Biochemist: The target is a Bet v I/Major latex protein domain-containing protein, with this sequence: MGVTCFSQEFTTSVAPSRMFKALILDSHNLIPKIVPQGIKSIEFVEGDGGGHFKYLKHRINALDIENLVYKYTLTEGDVIFDRVEKVVYEVKFETTGAGGCICKMTREYHAKGDVELRDEDIKQGKDKAMGLYKVVEEYLLANPNVYA

The starting nanobody, numbered sequentially along its chain, is: QVQLVESGGGSVQAGGSLRLSCAASGSTSSTFLYGWFRQAPGKEREGVAALNMVLGTAYYADSVKGRFTVSLDNAKNTVYLQMNSLKPEDTALYYCAATTTIPLYPGWEKGYDYWGQGTQVTVSA

Backbone model:
């Protein structure tokens, strides 16, 4: 049973607390309003297993508001769950020292049996995350009073 | 485990007001959202309002914005829905709900783990 881990970072001039509020604490409200139509069509359902757009809800492992850390586990969702038994996500929001933010994202894929994840699936997930963070950044820069 | 009990429902003429209460008990300190939902006869249950317990912000369906207000009394562990300028289309069975997870959106029924039994609101023309 294999574990595949990867990390990625997003750097922005937006303050860490604003990024945390937008992406974590208020994400369920904000993201559907500002994200392109394609993401809005993703339906999250528990137990489906067949749809590559489906995800029901996050099981929270840790929500650390003081240190701006969110860790959660998914055990069901889109087509990647044909190959994995769970995915553990962690995001941490740190200051750049100049008022901006370094958003550190980590994913742990826990594969079923000896199944190996495809490089394309990993890349697609990384690209979608960066795209989401960019959209949120653009919104927060255009709206400096939101989550201030 | 969270238990929710709604009260305050009743009959009122259009233009009137009602305040619904949702008394929460059990392990309530982990609650992320409290939500208010309603189900009119023959319709699907829909989200009306929600309160983010971490941010302190409220969310409202477009149909009730400016008329309904959600609030919390921490001392009583009670969530309120103040309903003003009521219309006949507000007639429904109103439910209080709570979740300890982050749902896809605040009015998403499937994102809530705990539910009350409902309180009836009837608004006559």
């Amino acid at each position: 049973m294999g574990v595949t881990c990867f990390s990625q970072e997003f750097t922005t001039s937006v303050a860490p607390s604003r990024m945390f509020k937008a992406l974590i604490l208020d994400s369920h409200n904000l993201i559907p309003k500002i994200v392109p139509q394609g993401i809005k069509s993703i339906e999250f359902v528990e137990g489906d297993g067949g749809g590559h757009f489906k995800y029901l809800k996050h099981r929270i492992n840790a929500l650390d508001i003081e240190n701006l850390v969110y860790k959660y586990t998914l055990t069901e969702g889109d087509v990647i769950f044909d190959r994995v038994e769970k995915v553990v996500y962690e995001v941490k929001f740190e200051t750049t020292g100049a008022g901006g933010c370094i958003c550190k994202m980590t994913r742990e894929y826990h594969a079923k049996g000896d199944v190996e994840l495809r490089d394309e699936d990993i890349k697609q997930g990384k690209d979608k995350a960066m795209g989401l963070y960019k959209v949120v950044e653009e919104y927060l820069l255009a709206n400096p009073n939101v989550y201030a | 485990q969270v238990q929710l009990v709604e009260s305050g429902g009743g009959s009122v003429q259009a233009g009137g007001s009602l305040r619904l209460s949702c008394a929460a008990s059990g392990s309530t300190s982990s609650t992320f959202l409290y939500g208010w939902f309603r189900q009119a006869p023959g319709k699907e249950r829909e989200g009306v309002a929600a309160l983010n317990m971490v941010l302190g912000t409220a969310y409202y369906a477009d149909s009730v914005k400016g008329r309904f207000t959600v609030s919390l009394d921490n001392a009583k562990n009670t969530v309120y829905l103040q309903m003003n300028s009521l219309k006949p289309e507000d007639t429904a069975l109103y439910y209080c709900a709570a979740t300890t997870t982050i749902p896809l959106y605040p009015g998403w029924e499937k994102g809530y783990d705990y539910w009350g039994q409902g309180t009836q609101v009837t608004v006559s023309a």

Structural biologist: Every structure and outcome here comes from computation, and none from an assay.

Biochemist: Would a variant with K to W's fellow aromatic Y, that is, K to Y at position 110 in CDR3, outcompete the starting design?

Structural biologist: The starting design cannot be placed reliably on the target, so K110 has no clear partner. Yes, the variant is predicted to win by a wide margin. It settles into a defined pose with Y110 against target Y55, probably helped by the pairing of aromatic rings. It becomes the best design so far.

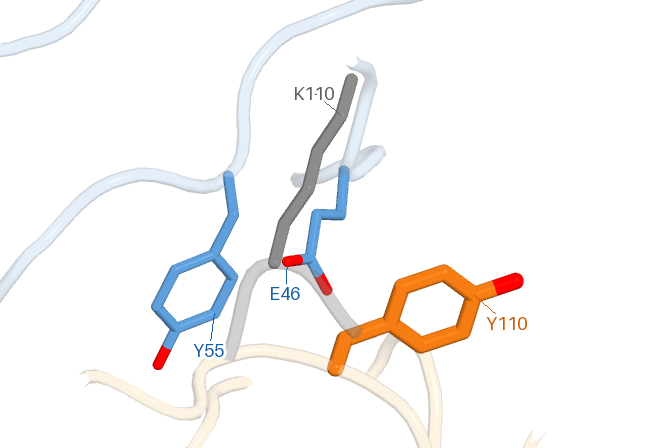
K to Y at position 110 near target E46 and Y55, with the old binder laid onto the new pose, the old side chain gray, the new one orange and target residues blue. Throughout, dashed lines are the polar contacts of just the one model drawn; the discussion ignores those that don't recur across predictions.

Biochemist: In CDR2, binder L55 rests against target K21, L25 and D26. Does L to Y at position 55 make the binder less sticky?

Structural biologist: Yes, far less sticky in the prediction, and no reliable pose remains. The rigid ring may be too bulky for this stretch of helix.

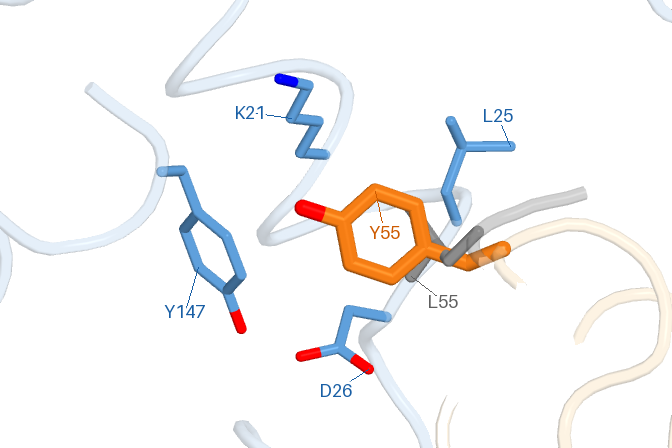
L to Y at position 55, with target K21, L25, D26 and Y147.

Biochemist: Y59, also in CDR2, hydrogen-bonds to target D26 and H28 and lies against H28 and N29. Should Y to W at position 59 keep, gain or lose binding?

Structural biologist: It is expected to lose a great deal, and the binder's placement becomes uncertain. Tryptophan is larger and lacks the hydroxyl, so it probably cannot reproduce those hydrogen bonds.

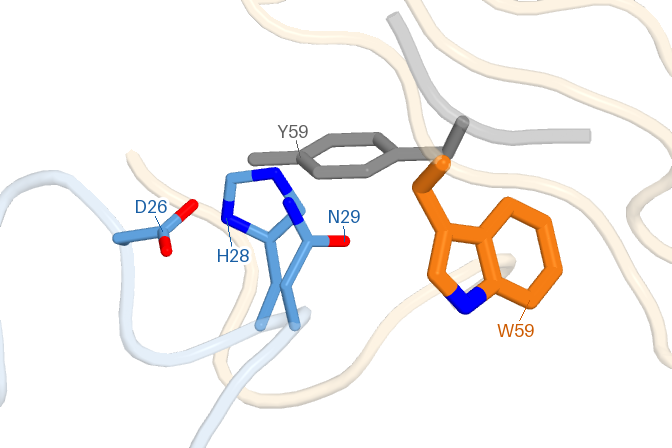
Y to W at position 59, with target D26, H28 and N29.

Biochemist: L33 in CDR1 only grazes target H28. Does L to Y at position 33 disrupt association?

Structural biologist: Yes, predicted association is severely disrupted, with no dependable pose. So slight a contact hardly explains that, though a ring might crowd the neighbouring binder loops.

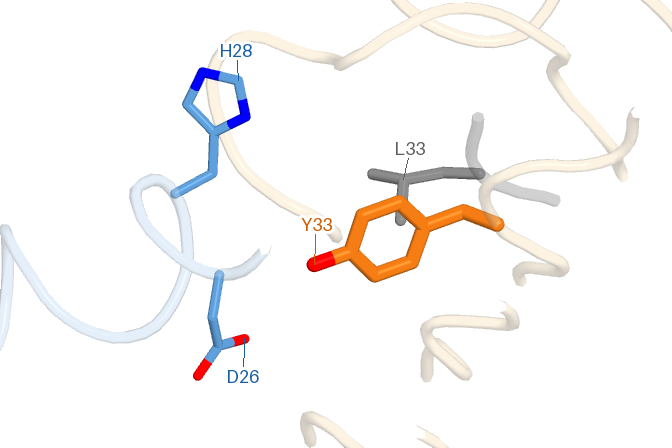
L to Y at position 33, with target D26 and H28.

Biochemist: Back to binder L55, against target K21, L25 and D26. Would L to Q at position 55 outcompete the best design so far?

Structural biologist: No, it is predicted to lose badly, without a settled pose. Glutamine is near leucine in size but polar, which suggests that this spot needs a nonpolar side chain.

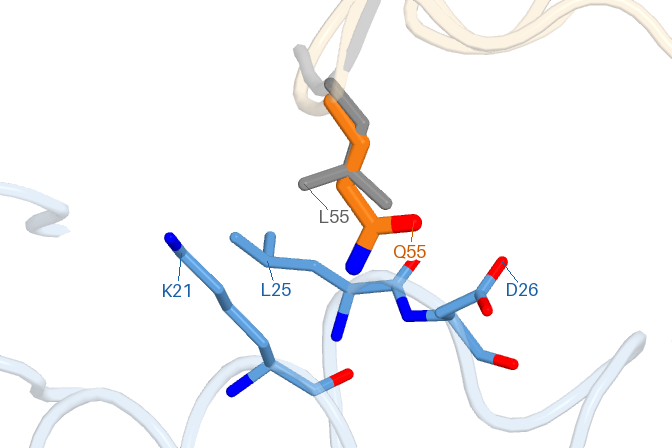
L to Q at position 55, with the variant laid onto the earlier design's pose beside target K21, L25 and D26.

Biochemist: V54 in CDR2 touches target L25 and I65. With V to I at position 54, is the binder less sticky?

Structural biologist: No, it is modelled as stickier. I54 keeps both partners, and binder L33 now rests against target H28. The added carbon probably fills the hydrophobic patch more fully. This swap is carried forward with Y110.

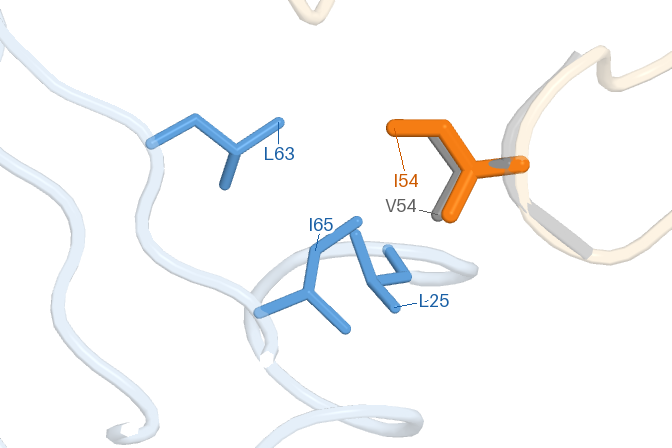
V to I at position 54, with target L25, L63 and I65.

Biochemist: G107 in CDR3 just brushes target H28 and P32. Is G to A at position 107 expected to keep, gain or lose binding?

Structural biologist: It is expected to keep about the same binding, although the pose shifts. A107 has no consistent partner, and binder F32 leaves target L25. Meanwhile, binder F37 meets target V45 and E46, and binder R45 also reaches E46. The gains and losses may cancel. Glycine stays.

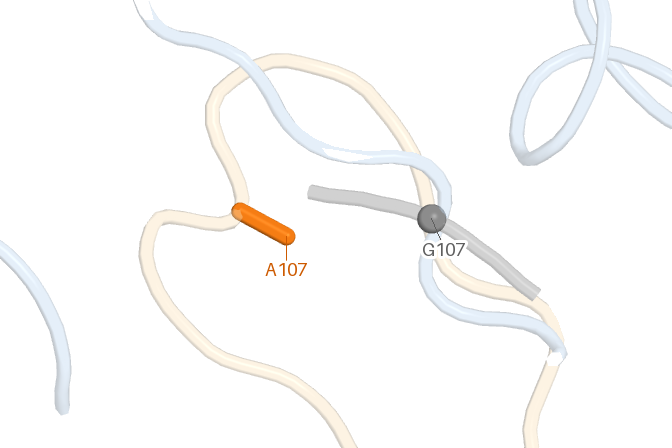
G to A at position 107, with the old binder laid onto the new pose and no target residue near enough to draw.

Biochemist: Its CDR3 neighbour P106 leans on target F53. Does P to A at position 106 disrupt association?

Structural biologist: No, predicted association is promoted. A106 lies against target Y55 instead, and binder P103 joins it there. Binder Y105 gains target S27 and I42, while binder L33 eases off H28. Removing proline's backbone constraint may let the loop seat better. A106 joins I54 and Y110 in the best design so far.

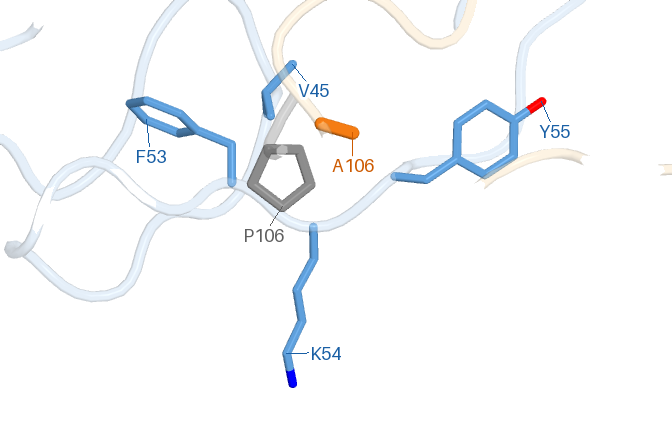
P to A at position 106, with target V45, F53, K54 and Y55.

Biochemist: Binder G107 now forms a backbone-to-backbone hydrogen bond with target H28. Would G to L at position 107 outcompete this design?

Structural biologist: No, it is predicted to lose. The hydrogen bond goes and L107 finds no lasting contact, although binder L33 regains target H28. A bulky side chain probably keeps the backbones apart.

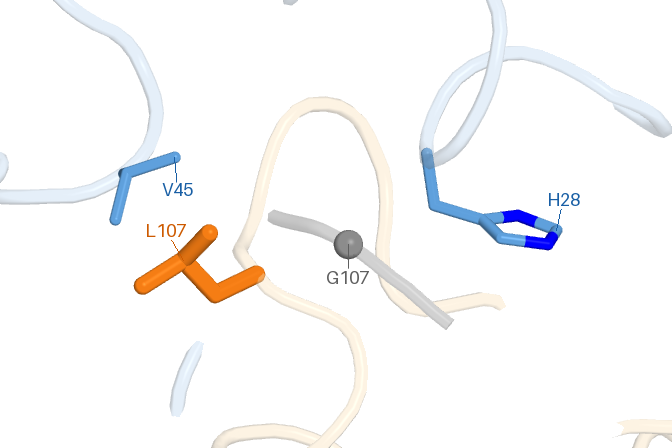
G to L at position 107, with target H28 and V45.

Biochemist: N52 in CDR2 hydrogen-bonds to the backbone of target L25. Does N to T at position 52 leave the binder less sticky?

Structural biologist: Yes, it is computed to be much less sticky, with no trustworthy pose. Threonine is polar too, but it is shorter and branches near the backbone, so it may not reach where the amide does.

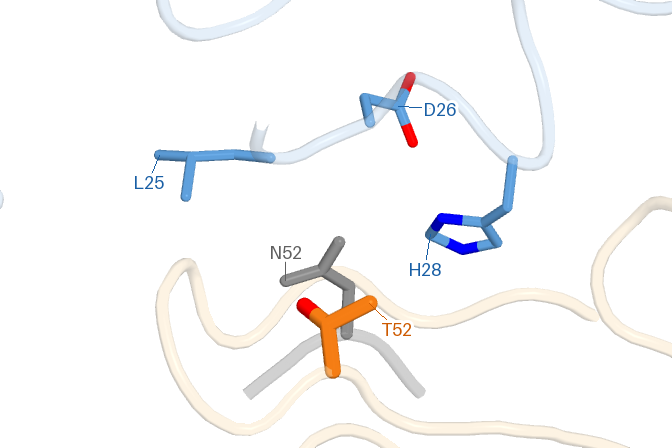
N to T at position 52, with target L25, D26 and H28.

Biochemist: L104 in CDR3 sits against Y70 and Y72 on a target strand. Should L to I at position 104 keep, gain or lose binding?

Structural biologist: It is expected to lose binding. I104 touches target H58 instead of the tyrosines. Binder Y105 loses target I42, while binder L33 gains H28. The two side chains are equal in size, so the position of the branch probably matters.

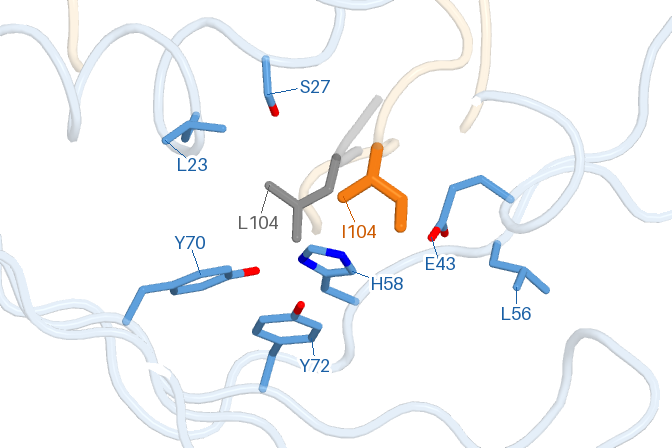
L to I at position 104, with target residues including H58, Y70 and Y72.

Biochemist: Binder L55 still contacts target K21, L25 and D26. Does L to M at position 55 disrupt association?

Structural biologist: No, modelled association is essentially unaffected. M55 keeps those partners and adds target Y147, with no clear benefit. Being flexible and nonpolar, methionine presumably fits where tyrosine and glutamine do not. Leucine is retained.

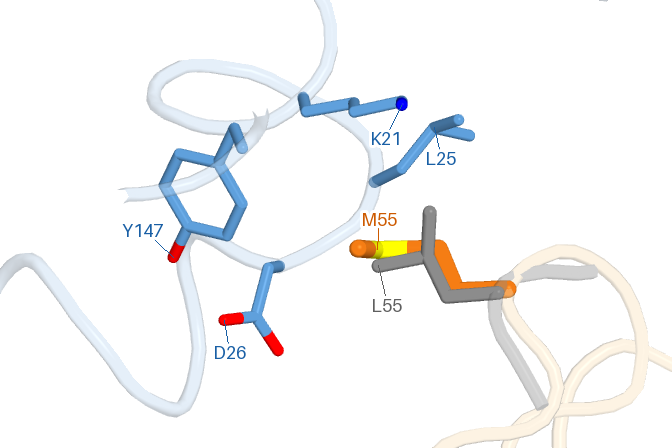
L to M at position 55, with target K21, L25, D26 and Y147.

Biochemist: Binder I54 spans target L25 and I65. Would I to L at position 54 outcompete the best design so far?

Structural biologist: No, it is predicted to fall behind. L54 holds only I65, and binder F32 also loses target L25. Valine and isoleucine both branch at the beta carbon and both reach L25, so that shape seems to suit this patch.

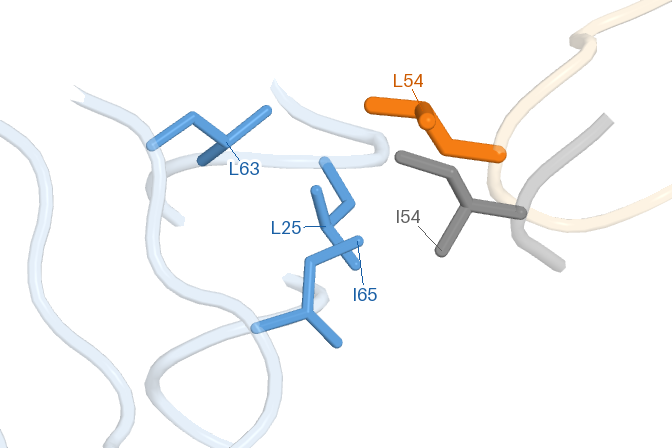
I to L at position 54, with target L25, L63 and I65.

Biochemist: Binder Y59 has its hydrogen bonds to target D26 and H28, and its packing against H28 and N29. Is the binder less sticky with Y to N at position 59?

Structural biologist: Yes, less sticky by prediction. N59 hydrogen-bonds to target N29 but gives up tyrosine's interactions. Binder Y105 also loses target I42, while binder L33 gains H28. Taken with tryptophan, this suggests the site needs tyrosine's particular reach and hydroxyl.

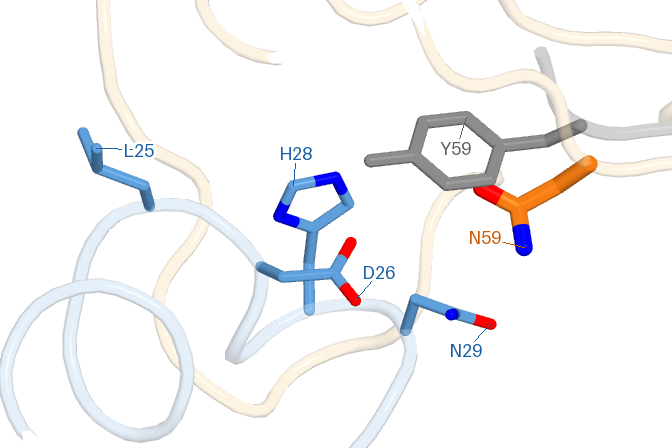
Y to N at position 59, with target L25, D26, H28 and N29.

Biochemist: Y105 in CDR3 nestles among target S27, I31, I42 and L132. Would Y to S at position 105 keep, gain or lose binding?

Structural biologist: The prediction is a loss. S105 retains target I31 and picks up F44, but leaves the others. Serine is probably too small and polar to fill this largely hydrophobic space.

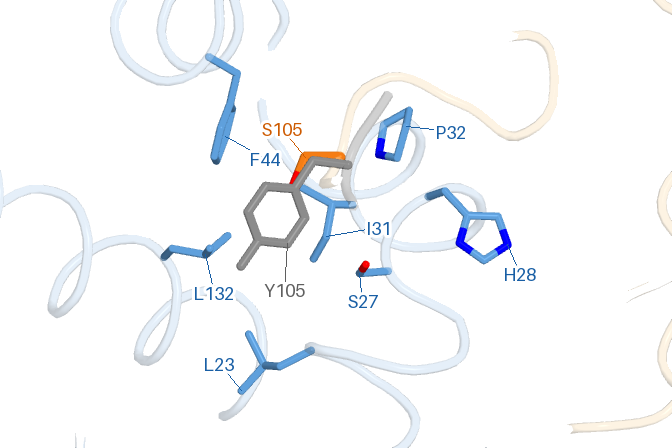
Y to S at position 105, with target residues including S27, I31, F44 and L132.

Biochemist: Return to binder G107 and its backbone hydrogen bond with target H28. Does G to T at position 107 disrupt association?

Structural biologist: Yes, computed association weakens. T107 touches target P32 but lacks the hydrogen bond. Again binder Y105 loses target I42 and binder L33 gains H28. Alanine is tolerated in the earlier loop containing P106, so the trouble with threonine and leucine may be their size, or the closer backbone approach in this loop.

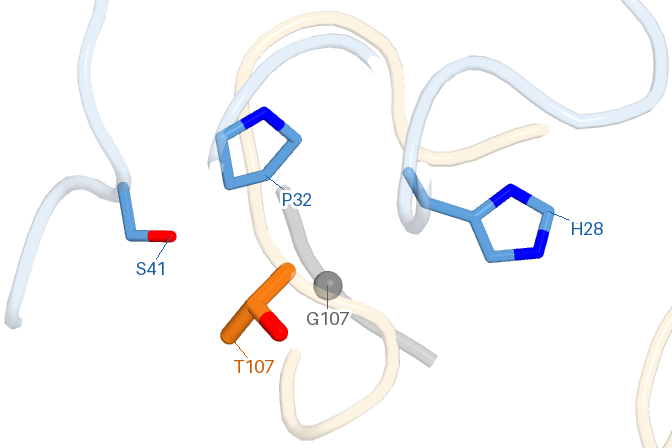
G to T at position 107, with target H28, P32 and S41.

Biochemist: Binder L33 makes only glancing contact with target H28. Would L to F at position 33 outcompete the best design so far?

Structural biologist: No, it is predicted to lose heavily. F33 does lie against H28, while binder Y105 loses target I42. Those changes do not explain so large a drop, but tyrosine's result also suggests that a ring fits poorly here.

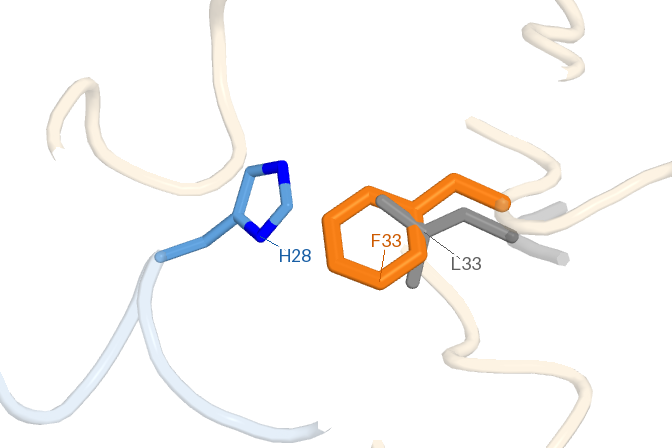
L to F at position 33, with target H28.

Biochemist: Which design is best overall?

Structural biologist: The one combining V to I at position 54, P to A at position 106 and K to Y at position 110. It is predicted to bind far better than the start, with moderate confidence in the modelled interface. Its sequence is: QVQLVESGGGSVQAGGSLRLSCAASGSTSSTFLYGWFRQAPGKEREGVAALNMILGTAYYADSVKGRFTVSLDNAKNTVYLQMNSLKPEDTALYYCAATTTIPLYAGWEYGYDYWGQGTQVTVSA

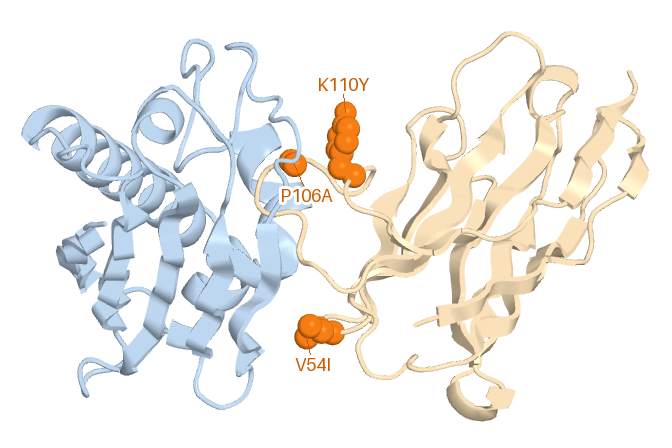
The whole final complex, with the target pale blue, the binder pale orange and the side chains that differ from the start as orange spheres.

Biochemist: What does this target want from a binder?

Structural biologist: The predictions favor a close fit around target L25 to N29. In CDR2, that means asparagine at 52 to bond with the target backbone, isoleucine at 54 to span L25 and I65, leucine or methionine at 55, and tyrosine at 59 to bond with D26 and H28.

In CDR3, they favor leucine at 104 against target Y70 and Y72, tyrosine at 105 in its mostly hydrophobic space, alanine at 106 and tyrosine at 110 against target Y55, and glycine at 107 beside the backbone of target H28. Binder F32 meets target L25 and H28, binder P103 meets H28 and Y55, and binder I102 touches I24, L63 and Y70 and forms a backbone hydrogen bond to H58, though no variant tests these positions.

The predictions argue against aromatic rings at binder position 33, tyrosine or glutamine at 55, tryptophan or asparagine at 59, serine at 105, and leucine or threonine at 107. Even mild-looking swaps, such as threonine at 52, leucine at 54 or isoleucine at 104, reduce predicted binding, so side-chain shape appears to matter along with chemical class.